The starting design was a nanobody (VHH) against a HIT-type domain-containing protein from Thermoproteaceae, and it reached the target with all three of its CDR loops.

Target sequence: MVKCYVCGFEEAEYKCPRCGRWVCRHDWAGRHCAACEATLCRICGERFSISTCAKCGRPVCEKCSVRRGLIRICKFCLESSVY

Starting nanobody: EVQLLESGGGEVQPGGSLRLSCAASGFTFGLGQVSWYRQAPGKQREWVSTIFVGGTTTYAESVKGRFTISRDNAKNTLYLQMSSLRAEDTAVYYCAARDFSRLLLLLGGGRPSEYWGQGTLVTVKP

In silico complex, binder last:
Amino acid sequence: MVKCYVCGFEEAEYKCPRCGRWVCRHDWAGRHCAACEATLCRICGERFSISTCAKCGRPVCEKCSVRRGLIRICKFCLESSVY
Amino acid sequence: EVQLLESGGGEVQPGGSLRLSCAASGFTFGLGQVSWYRQAPGKQREWVSTIFVGGTTTYAESVKGRFTISRDNAKNTLYLQMSSLRAEDTAVYYCAARDFSRLLLLLGGGRPSEYWGQGTLVTVKP
Repeated sequence: MVKCYVCGFEEAEYKCPRCGRWVCRHDWAGRHCAACEATLCRICGERFSISTCAKCGRPVCEKCSVRRGLIRICKFCLESSVY
Repeated sequence: EVQLLESGGGEVQPGGSLRLSCAASGFTFGLGQVSWYRQAPGKQREWVSTIFVGGTTTYAESVKGRFTISRDNAKNTLYLQMSSLRAEDTAVYYCAARDFSRLLLLLGGGRPSEYWGQGTLVTVKP
């Protein structure tokens, strides 16, 4: 009997195709588990994030951000943060 | 400190409607996974509905088509719109939130922090 990776309490029913972990129905979002859903890019909602935006904290994918040294800045903050 | 406070419970006739609210402090609903649960007297707590961090909504089969979960990120408030209420919907309803804001949890570390409200009673009269 395998317990849900996310909550630890309920019986796991679904295997996440992204991370391979087993989760209960309450932590299953239909495409991915809750943990993987939390890593989706907040700008596009399609690609998984590779970092968080240094200015706003949003998880962002490579295509929705630019790298500046060791940090990334999202497209939204680049367009709004001229200063 | 995270605090969740439910409101909007009360008595209603069968077929009626209520909207429950859950106000948060110390936690940003737009960055977390947020859910409603309920517990009827003498029964185990039952999952009702969830909004995942990405915005996907899911519902228990027993409430699909009758209940709608939503959130207002500007007010940092979670809602449960209940309609076509039945006697079996009588329960204490709880707001719950999970904090996925730390990236390390997603890399296989720990589990997200979980927070619960005190509950609000919904009574559907016989």

Residues are numbered sequentially along each chain, not by an antibody scheme. All structures and changes in binding described here were predicted by computer, not measured.

In CDR2, Phe52 lay across the target's Asp27, Trp28, Ala29 and Ala34, flanked by Val53 on target Ala38 and Thr56 on target Ala29. The target's Asp27 also took a hydrogen bond from Gln33 of CDR1 and formed a salt bridge with Arg98 of CDR3, while framework Trp47 leaned on target His26. From CDR3, Arg98, Phe100, Arg111 and Pro112 covered the target loop running from Val6 to Gly8, and Phe100 and Leu106 met the target's helical stretch between Ala34 and Thr39. Each round altered the best design so far, called the parent.

Round 1 made Arg102Asn in CDR3 and scored level with the parent. Neither side chain held a lasting contact with the target, which probably explains why removing the charge mattered so little. Binder Leu106 slipped off target Thr39 at no evident cost, and the starting design remained the parent.

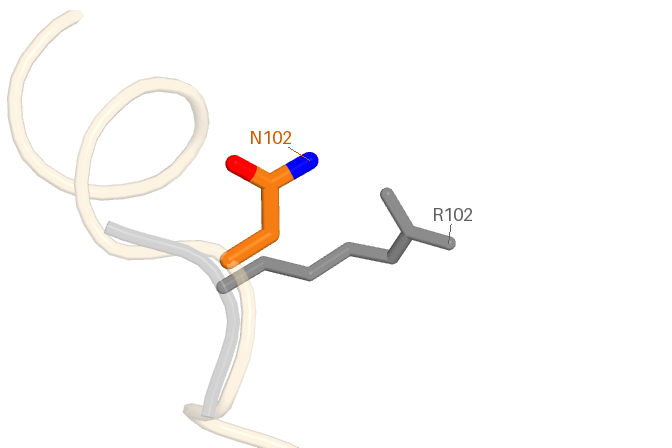
Arg102Asn, with the old side chain in gray and the new in orange; target residues, blue in the close-ups, are too distant to appear here. These views use one predicted model apiece and draw its polar contacts as dashes; only those that persist from model to model count as bonds in the text.

Round 2 combined Gln33Lys, Gly54Ala and Glu114Asp, and scored far above the parent. In CDR1, Lys33 turned the hydrogen bond with target Asp27 into a salt bridge and also bonded to the backbone of target His26. In CDR2, Gly54 had only grazed target Glu37, whereas Ala54 rested against both that glutamate and target Arg42, and the binder's backbone from Val53 to Thr56 now hydrogen-bonded to Glu37. Alanine is less flexible than glycine and may have steadied a turn that cups the carboxylate.

Position 114 in CDR3 stayed off the interface, while binder Phe100 and Leu106 let go of target Ala38 and Thr39, respectively. The gain could not be assigned to any one substitution, and all three were carried forward.

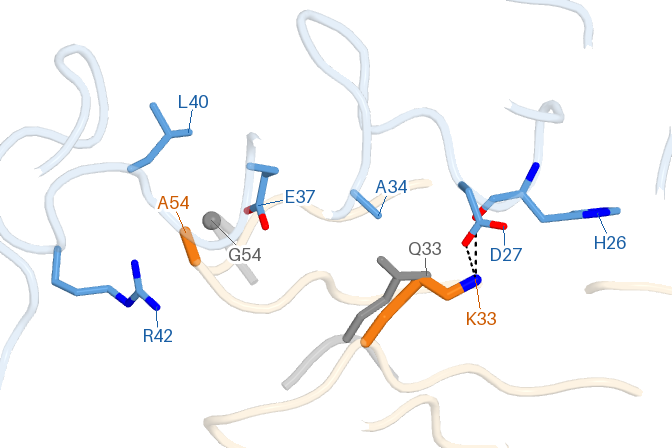
Gln33Lys and Gly54Ala, with target His26, Asp27, Glu37 and Arg42.

Round 3 introduced Gly108Leu in CDR3, which scored above the parent and was kept. Neither residue made a steady contact with the target, so the contacts do not explain the gain. One possibility is that replacing glycine narrowed the range of shapes the loop could take.

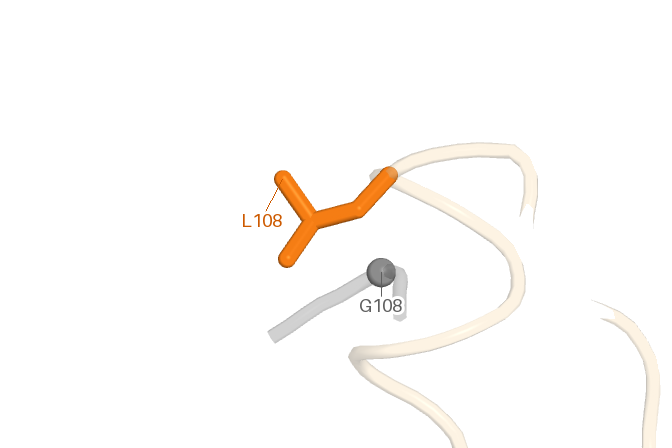
Gly108Leu, with the old binder laid onto the new pose and no target residue near enough to draw.

Round 4 paired Gly30Ser in CDR1 with Leu107Tyr in CDR3, and the pair scored above the parent. Leu107 had merely brushed the target's Tyr5 and Arg21, but Tyr107 settled against Tyr5 and formed a backbone hydrogen bond with it. Position 30 had no stable contact before or after. The tyrosine made the more visible change, though that did not establish it as the cause. Both substitutions entered the parent.

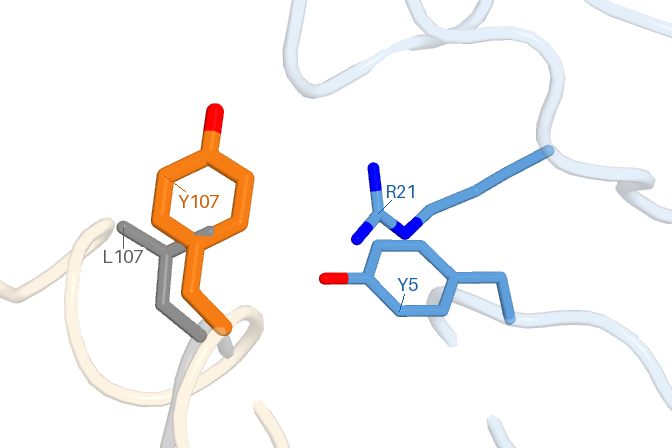
Leu107Tyr beside target Tyr5 and Arg21.

In round 5, Arg98Trp in CDR3 scored far below the parent. Arginine had lain against target Cys7 and paired its charge with target Asp27, and the neutral, rigid tryptophan did neither. Binder Phe100 also lost target Val6, and binder Leu106 lost the hold it had by then acquired on target Tyr5. Arg98 was retained, and seemed both to supply a charge and to help seat the loop.

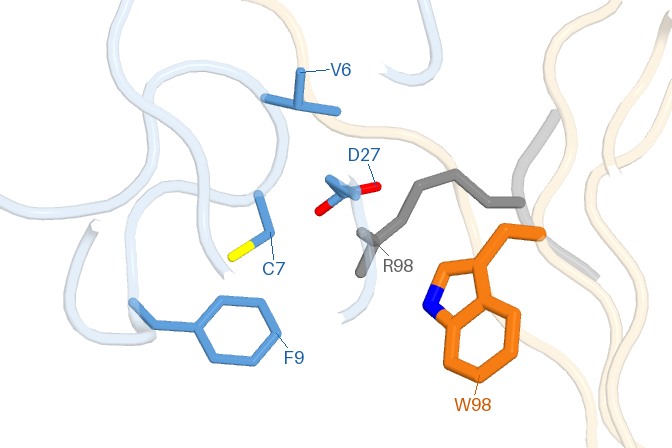
Arg98Trp with target Val6, Cys7, Phe9 and Asp27.

Round 6 tried Leu106Phe in CDR3 and scored about the same as the parent. Like leucine, the ring lay against target Tyr5 and Val6. It also reached target Ala35, but the backbone hydrogen bond to Tyr5 disappeared. The exchange appeared to be an even one, and leucine stayed.

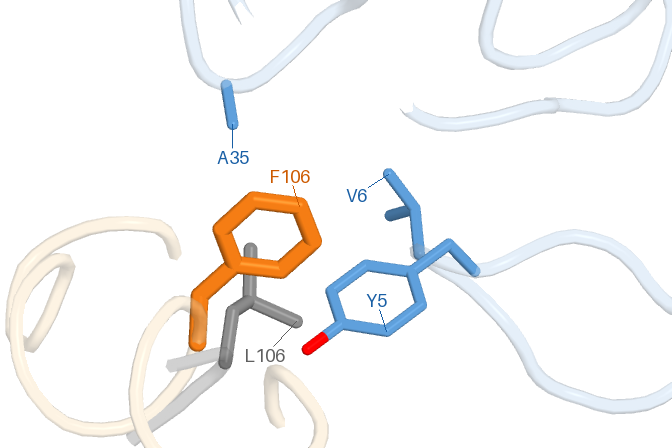
Leu106Phe among target Tyr5, Val6 and Ala35.

Round 7 joined Val34Met in CDR1 to Leu106Phe, again scoring on a par with the parent. Binder position 34 engaged the target with neither side chain. Phe106 made the same trade as before and additionally touched target Arg21, while binder Arg111 gained a bond to the backbone of target Tyr5. Extra contacts did not amount to better predicted binding, and neither substitution was kept.

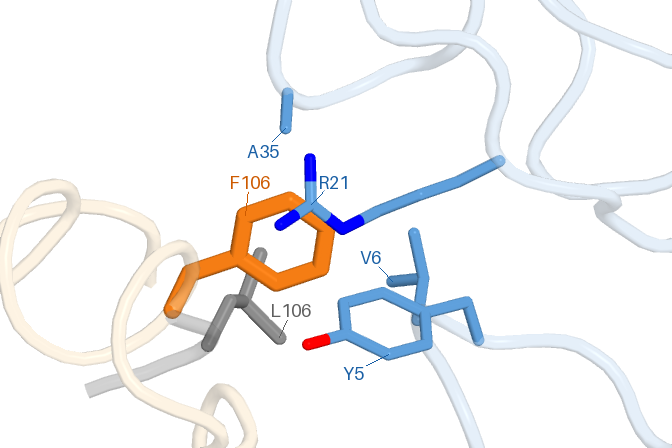
Leu106Phe with target Tyr5, Val6, Arg21 and Ala35.

Round 8, Val53Glu in CDR2 with Leu106Phe, scored far below the parent and was discarded. Glu53 still touched target Ala38 and reached target Arg42, but binder positions 53 and 54 both lost their backbone bonds to target Glu37, and Ala54 pulled away from Glu37 and Arg42. New contacts from binder Ser30 to Arg42 and from binder Phe100 to Ala38 did not compensate. Since Phe106 behaved as it had when harmless alone, the glutamate was the likely cause, perhaps because it brought a negative charge too near Glu37.

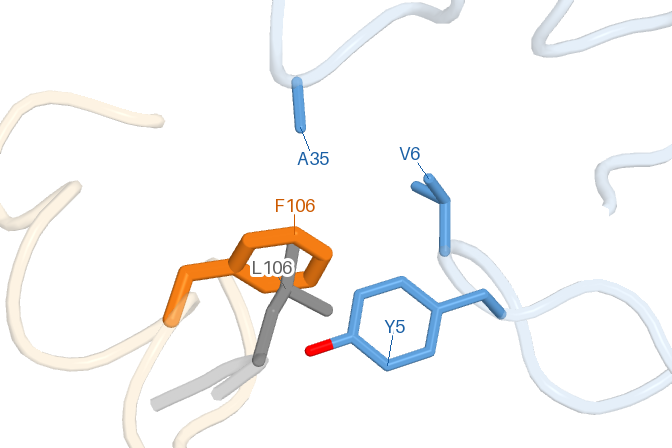
Leu106Phe alongside target Tyr5, Val6 and Ala35.

Round 9 made Ala54Arg in CDR2 and Arg111Ser in CDR3, and the variant scored far below the parent. It could not be placed reliably on the target, so only the old contacts offer clues. Ala54 had nestled among target Glu37, Leu40 and Arg42, where a long cation might be crowded or repelled. Arg111 had lain along target Cys7 and Gly8 and bonded to the Cys7 backbone, probably beyond a serine's reach. The parent was unchanged.

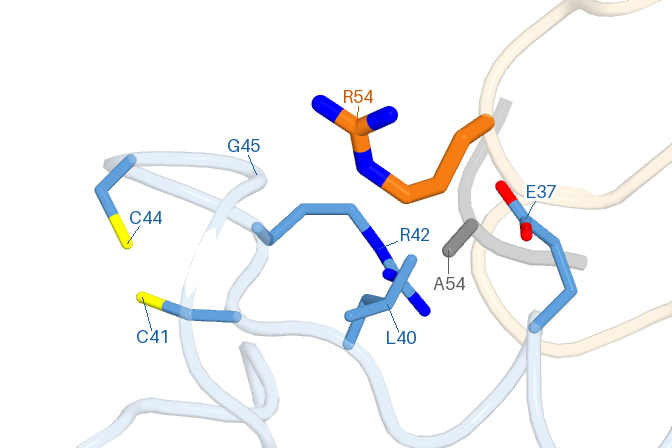
Ala54Arg with nearby target residues including Glu37, Leu40 and Arg42.

Round 10 tested Phe52Trp alone, which scored far below the parent and yielded no trustworthy binding pose. In CDR2, the phenylalanine had fitted between the target's Asp27 to Ala29 loop and its helical Ala34 and Glu37. The larger indole presumably did not fit that space, even though it preserved the aromatic character. Phe52 stayed.

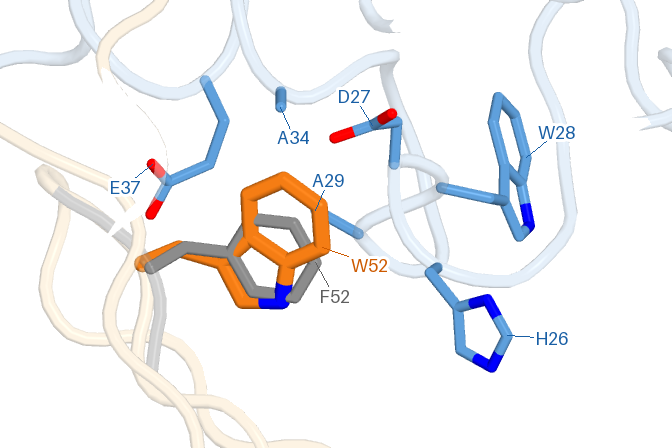
Phe52Trp laid onto the earlier design's pose, with target His26 to Ala29, Ala34 and Glu37.

Round 11 brought together Leu106Phe, Tyr107Leu and Asp114Glu, all in CDR3, and scored below the parent. Phe106 again gave up its backbone bond to target Tyr5 and reached target Ala35, while Leu107 lost its own bond and only skimmed Tyr5. Binder Arg111 gained a bond to the Tyr5 backbone, but binder Arg98 lost its salt bridge to target Asp27. Position 114 had no steady contact either way, so any effect from it was presumably indirect. None of these substitutions was adopted.

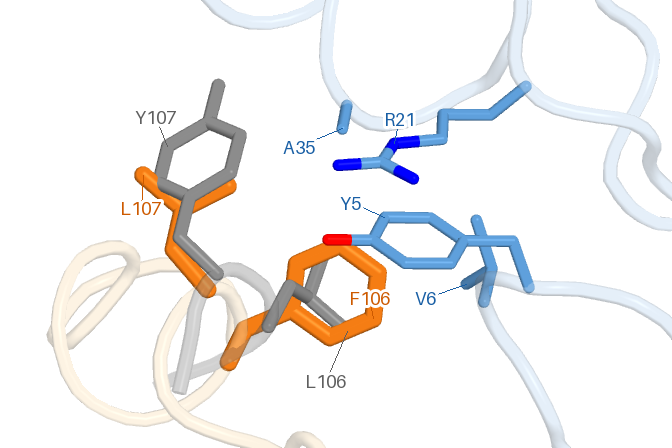
Leu106Phe and Tyr107Leu with target Tyr5, Val6, Arg21 and Ala35.

With Phe52Tyr, Ala54Trp and Leu106Val, round 12 scored far below the parent and was set aside. No dependable pose emerged. Two closely fitted CDR2 residues, both touching target Glu37 in the parent, had grown at once, while the CDR3 side chain on target Tyr5 and Val6 had shortened. Crowding at CDR2 was plausible, but the effects could not be separated.

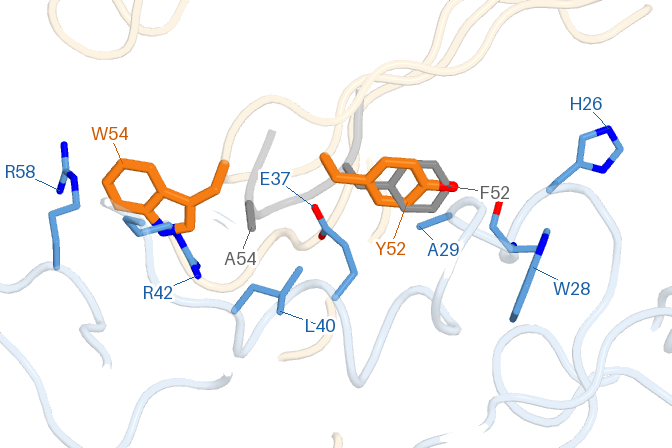
Ala54Trp and Phe52Tyr laid onto the earlier design's pose, with target Trp28, Ala29, Glu37, Leu40 and Arg42.

Round 13 combined Lys33Arg in CDR1 with Arg111Val in CDR3 and scored far below the parent. Arg33 reproduced lysine's bonds to target His26 and Asp27. Val111 still touched target Cys7, but it lost target Gly8 and, having no side-chain donor, the hydrogen bond to the Cys7 backbone. The contacts pointed toward position 111, although a cost from the bulkier Arg33 could not be excluded. Both were dropped.

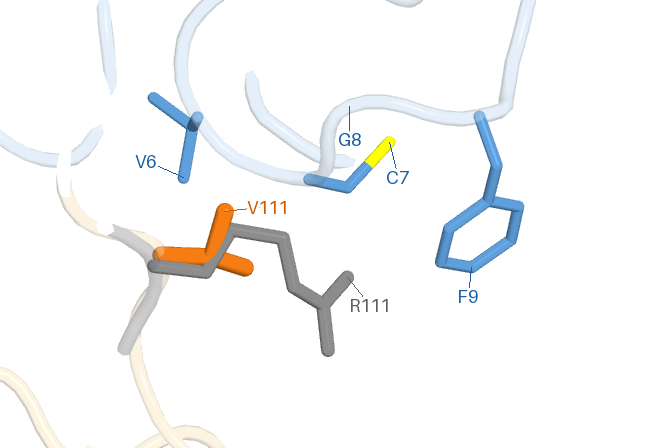
Arg111Val beside the target loop from Val6 to Phe9.

Round 14 made Tyr107Leu by itself and scored level with the parent, which kept its tyrosine. Leucine gave up the backbone bond and close fit to target Tyr5 with no clear penalty. This suggested that the gain in round 4 owed something to Ser30, despite its lack of contacts. It also suggested that the decline in round 11 came from Asp114Glu or from the combination, since each of the other substitutions was tolerated alone.

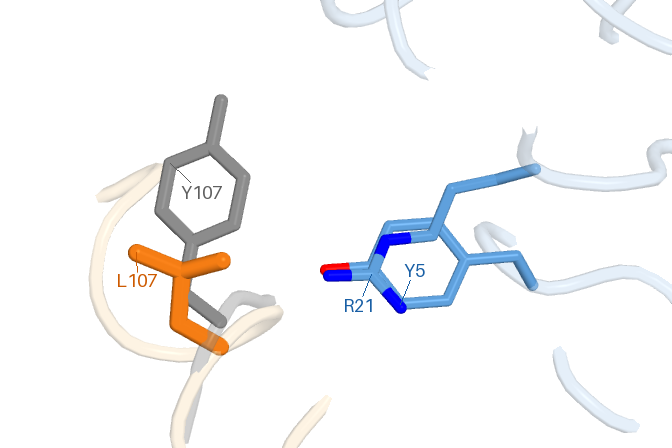
Tyr107Leu near target Tyr5 and Arg21.

Round 15 introduced Ala54Glu, Phe100Trp and Leu106Trp, which together scored far below the parent and left the pose uncertain. In the parent's arrangement, Glu54 would have put an acid beside target Glu37. The CDR3 tryptophans would have needed extra room where Phe100 met target Val6, Ala34 and Ala35 and where Leu106 met target Tyr5 and Val6. Either repulsion or bulk could have been responsible, and nothing was carried forward.

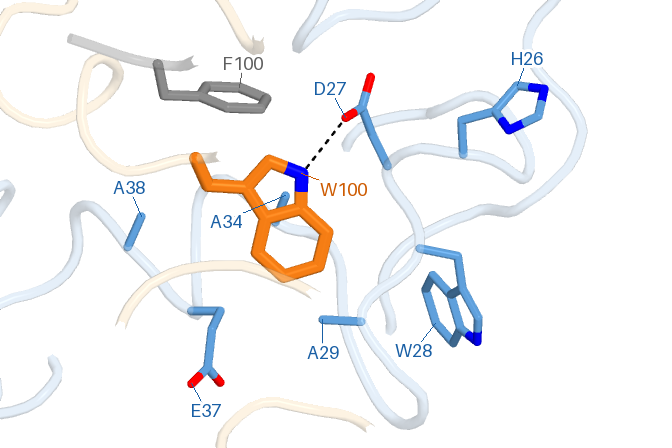
Phe100Trp with target His26 to Ala29, Ala34, Glu37 and Ala38.

Round 16 placed Phe52Tyr, Ala54Gly and Thr56Arg in CDR2 and scored far below the parent. Tyr52 bonded to the backbone of target His26 and Trp28 but no longer lay against target Asp27 or Glu37. Gly54 lost steady contact, and Arg56 rested on target Ala29 and Gly30 without threonine's bonds to Glu37. Binder Val53 and Gly55 released Glu37 too, and in CDR3 Leu103 left target Ala35 as Phe100 regained target Ala38. The new bonds apparently could not replace the network around Glu37, and the parent stood.

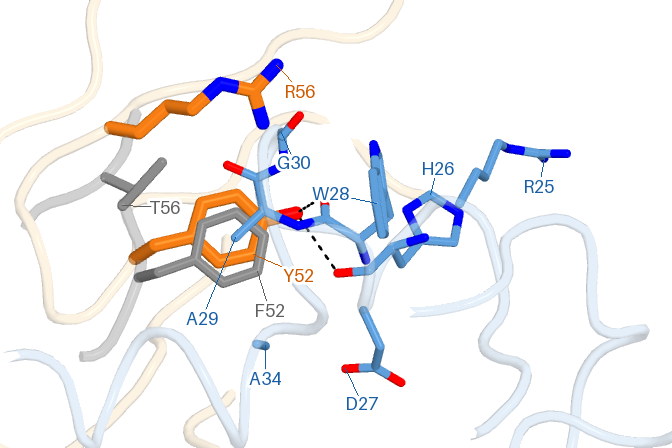
Phe52Tyr and Thr56Arg with target Arg25 to Gly30 and Ala34.

In round 17, Arg98Pro and Leu106Phe scored far below the parent and were not kept. Proline lost arginine's contact with target Cys7 and its salt bridge to target Asp27, and the nanobody shifted. Phe106 held on to target Tyr5 and Val6 and added Ala35, and CDR1 found new contacts, but binder Phe52 and Val53 came off target Ala34 and Ala38. Given the tolerance for Phe106 alone, replacing Arg98 was the probable cause, as in round 5.

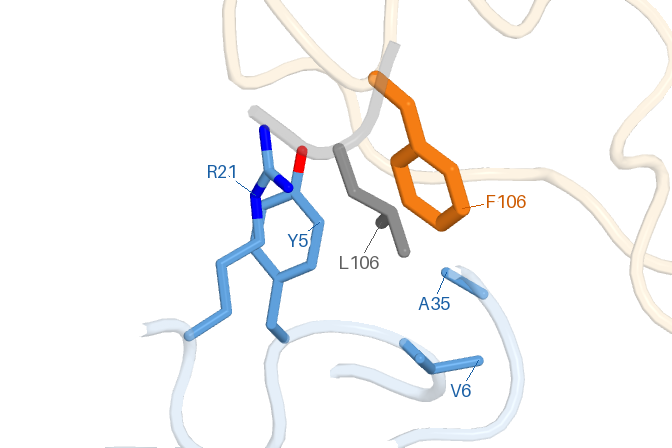
Leu106Phe, with the old binder laid onto the new pose, near target Tyr5, Val6, Arg21 and Ala35.

Round 18 combined Ala54Lys, Leu106Trp and Arg111Trp, and scored far below the parent, with no credible placement on the target. Lysine may have been too long for alanine's niche among target Glu37, Leu40 and Arg42. The tryptophans may also have disturbed the hydrogen bonds and close fit of CDR3 along the target's Tyr5 to Gly8 loop. The parent was retained.

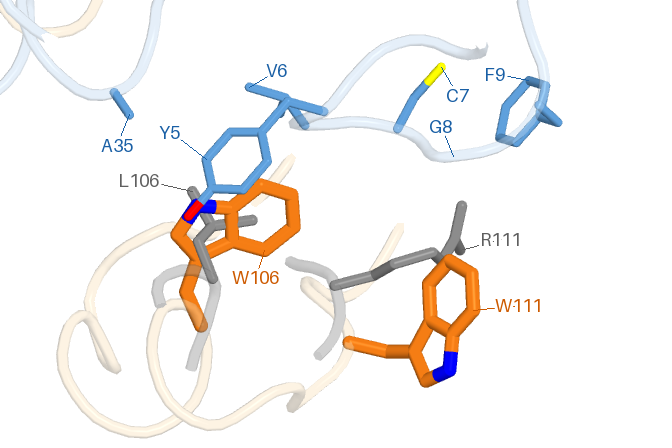
Leu106Trp and Arg111Trp laid onto the earlier design's pose, with target Tyr5 to Phe9 and Ala35.

The best design overall was the parent formed in round 4, carrying Gly30Ser, Gln33Lys, Gly54Ala, Leu107Tyr, Gly108Leu and Glu114Asp. It scored far above the starting design, and its interface was predicted with confidence.

Final nanobody: EVQLLESGGGEVQPGGSLRLSCAASGFTFSLGKVSWYRQAPGKQREWVSTIFVAGTTTYAESVKGRFTISRDNAKNTLYLQMSSLRAEDTAVYYCAARDFSRLLLLYLGGRPSDYWGQGTLVTVKP

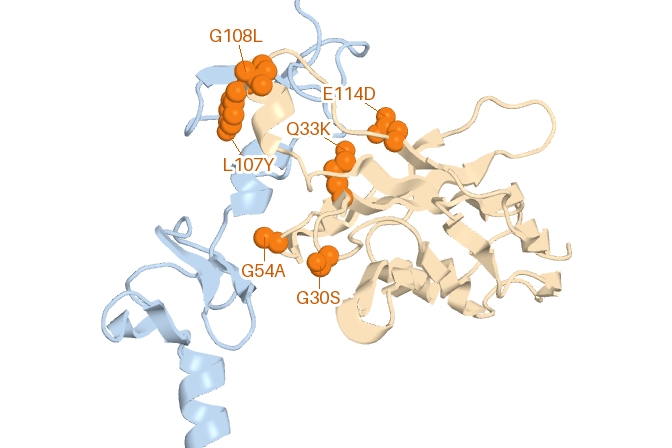
The whole final complex, with the target in pale blue, the binder in pale orange and the side chains that differ from the start as orange spheres.

Against this target, the predictions favored a binder that met two acidic residues in different ways. Target Asp27 was best served by positive charges, from binder Lys33 and Arg98, and both variants lacking Arg98 fell far below the parent. Target Glu37 was held by neutral hydrogen bonds, from the CDR2 backbone at positions 53 to 56 and the side chain of Thr56. That arrangement went with an uncharged valine at 53, a small alanine at 54 and a phenylalanine at 52 bridging the target's loop and helix.

In CDR3, the predictions favored hydrophobic side chains at 100, 103 and 106 over the target's Tyr5, Val6, Ala34 and Ala35, and a long hydrogen-bond donor, Arg111, along target Cys7 and Gly8. Binder position 106 accepted leucine or phenylalanine, 107 tyrosine or leucine, and 102 arginine or asparagine, while leucine was preferred to glycine at 108 without a steady contact. The predictions argued against replacing Arg98, enlarging Phe52 or putting an acid at 53. They also disfavored every variant that replaced Arg111 or put anything larger than alanine at 54, though those changes were only seen alongside others.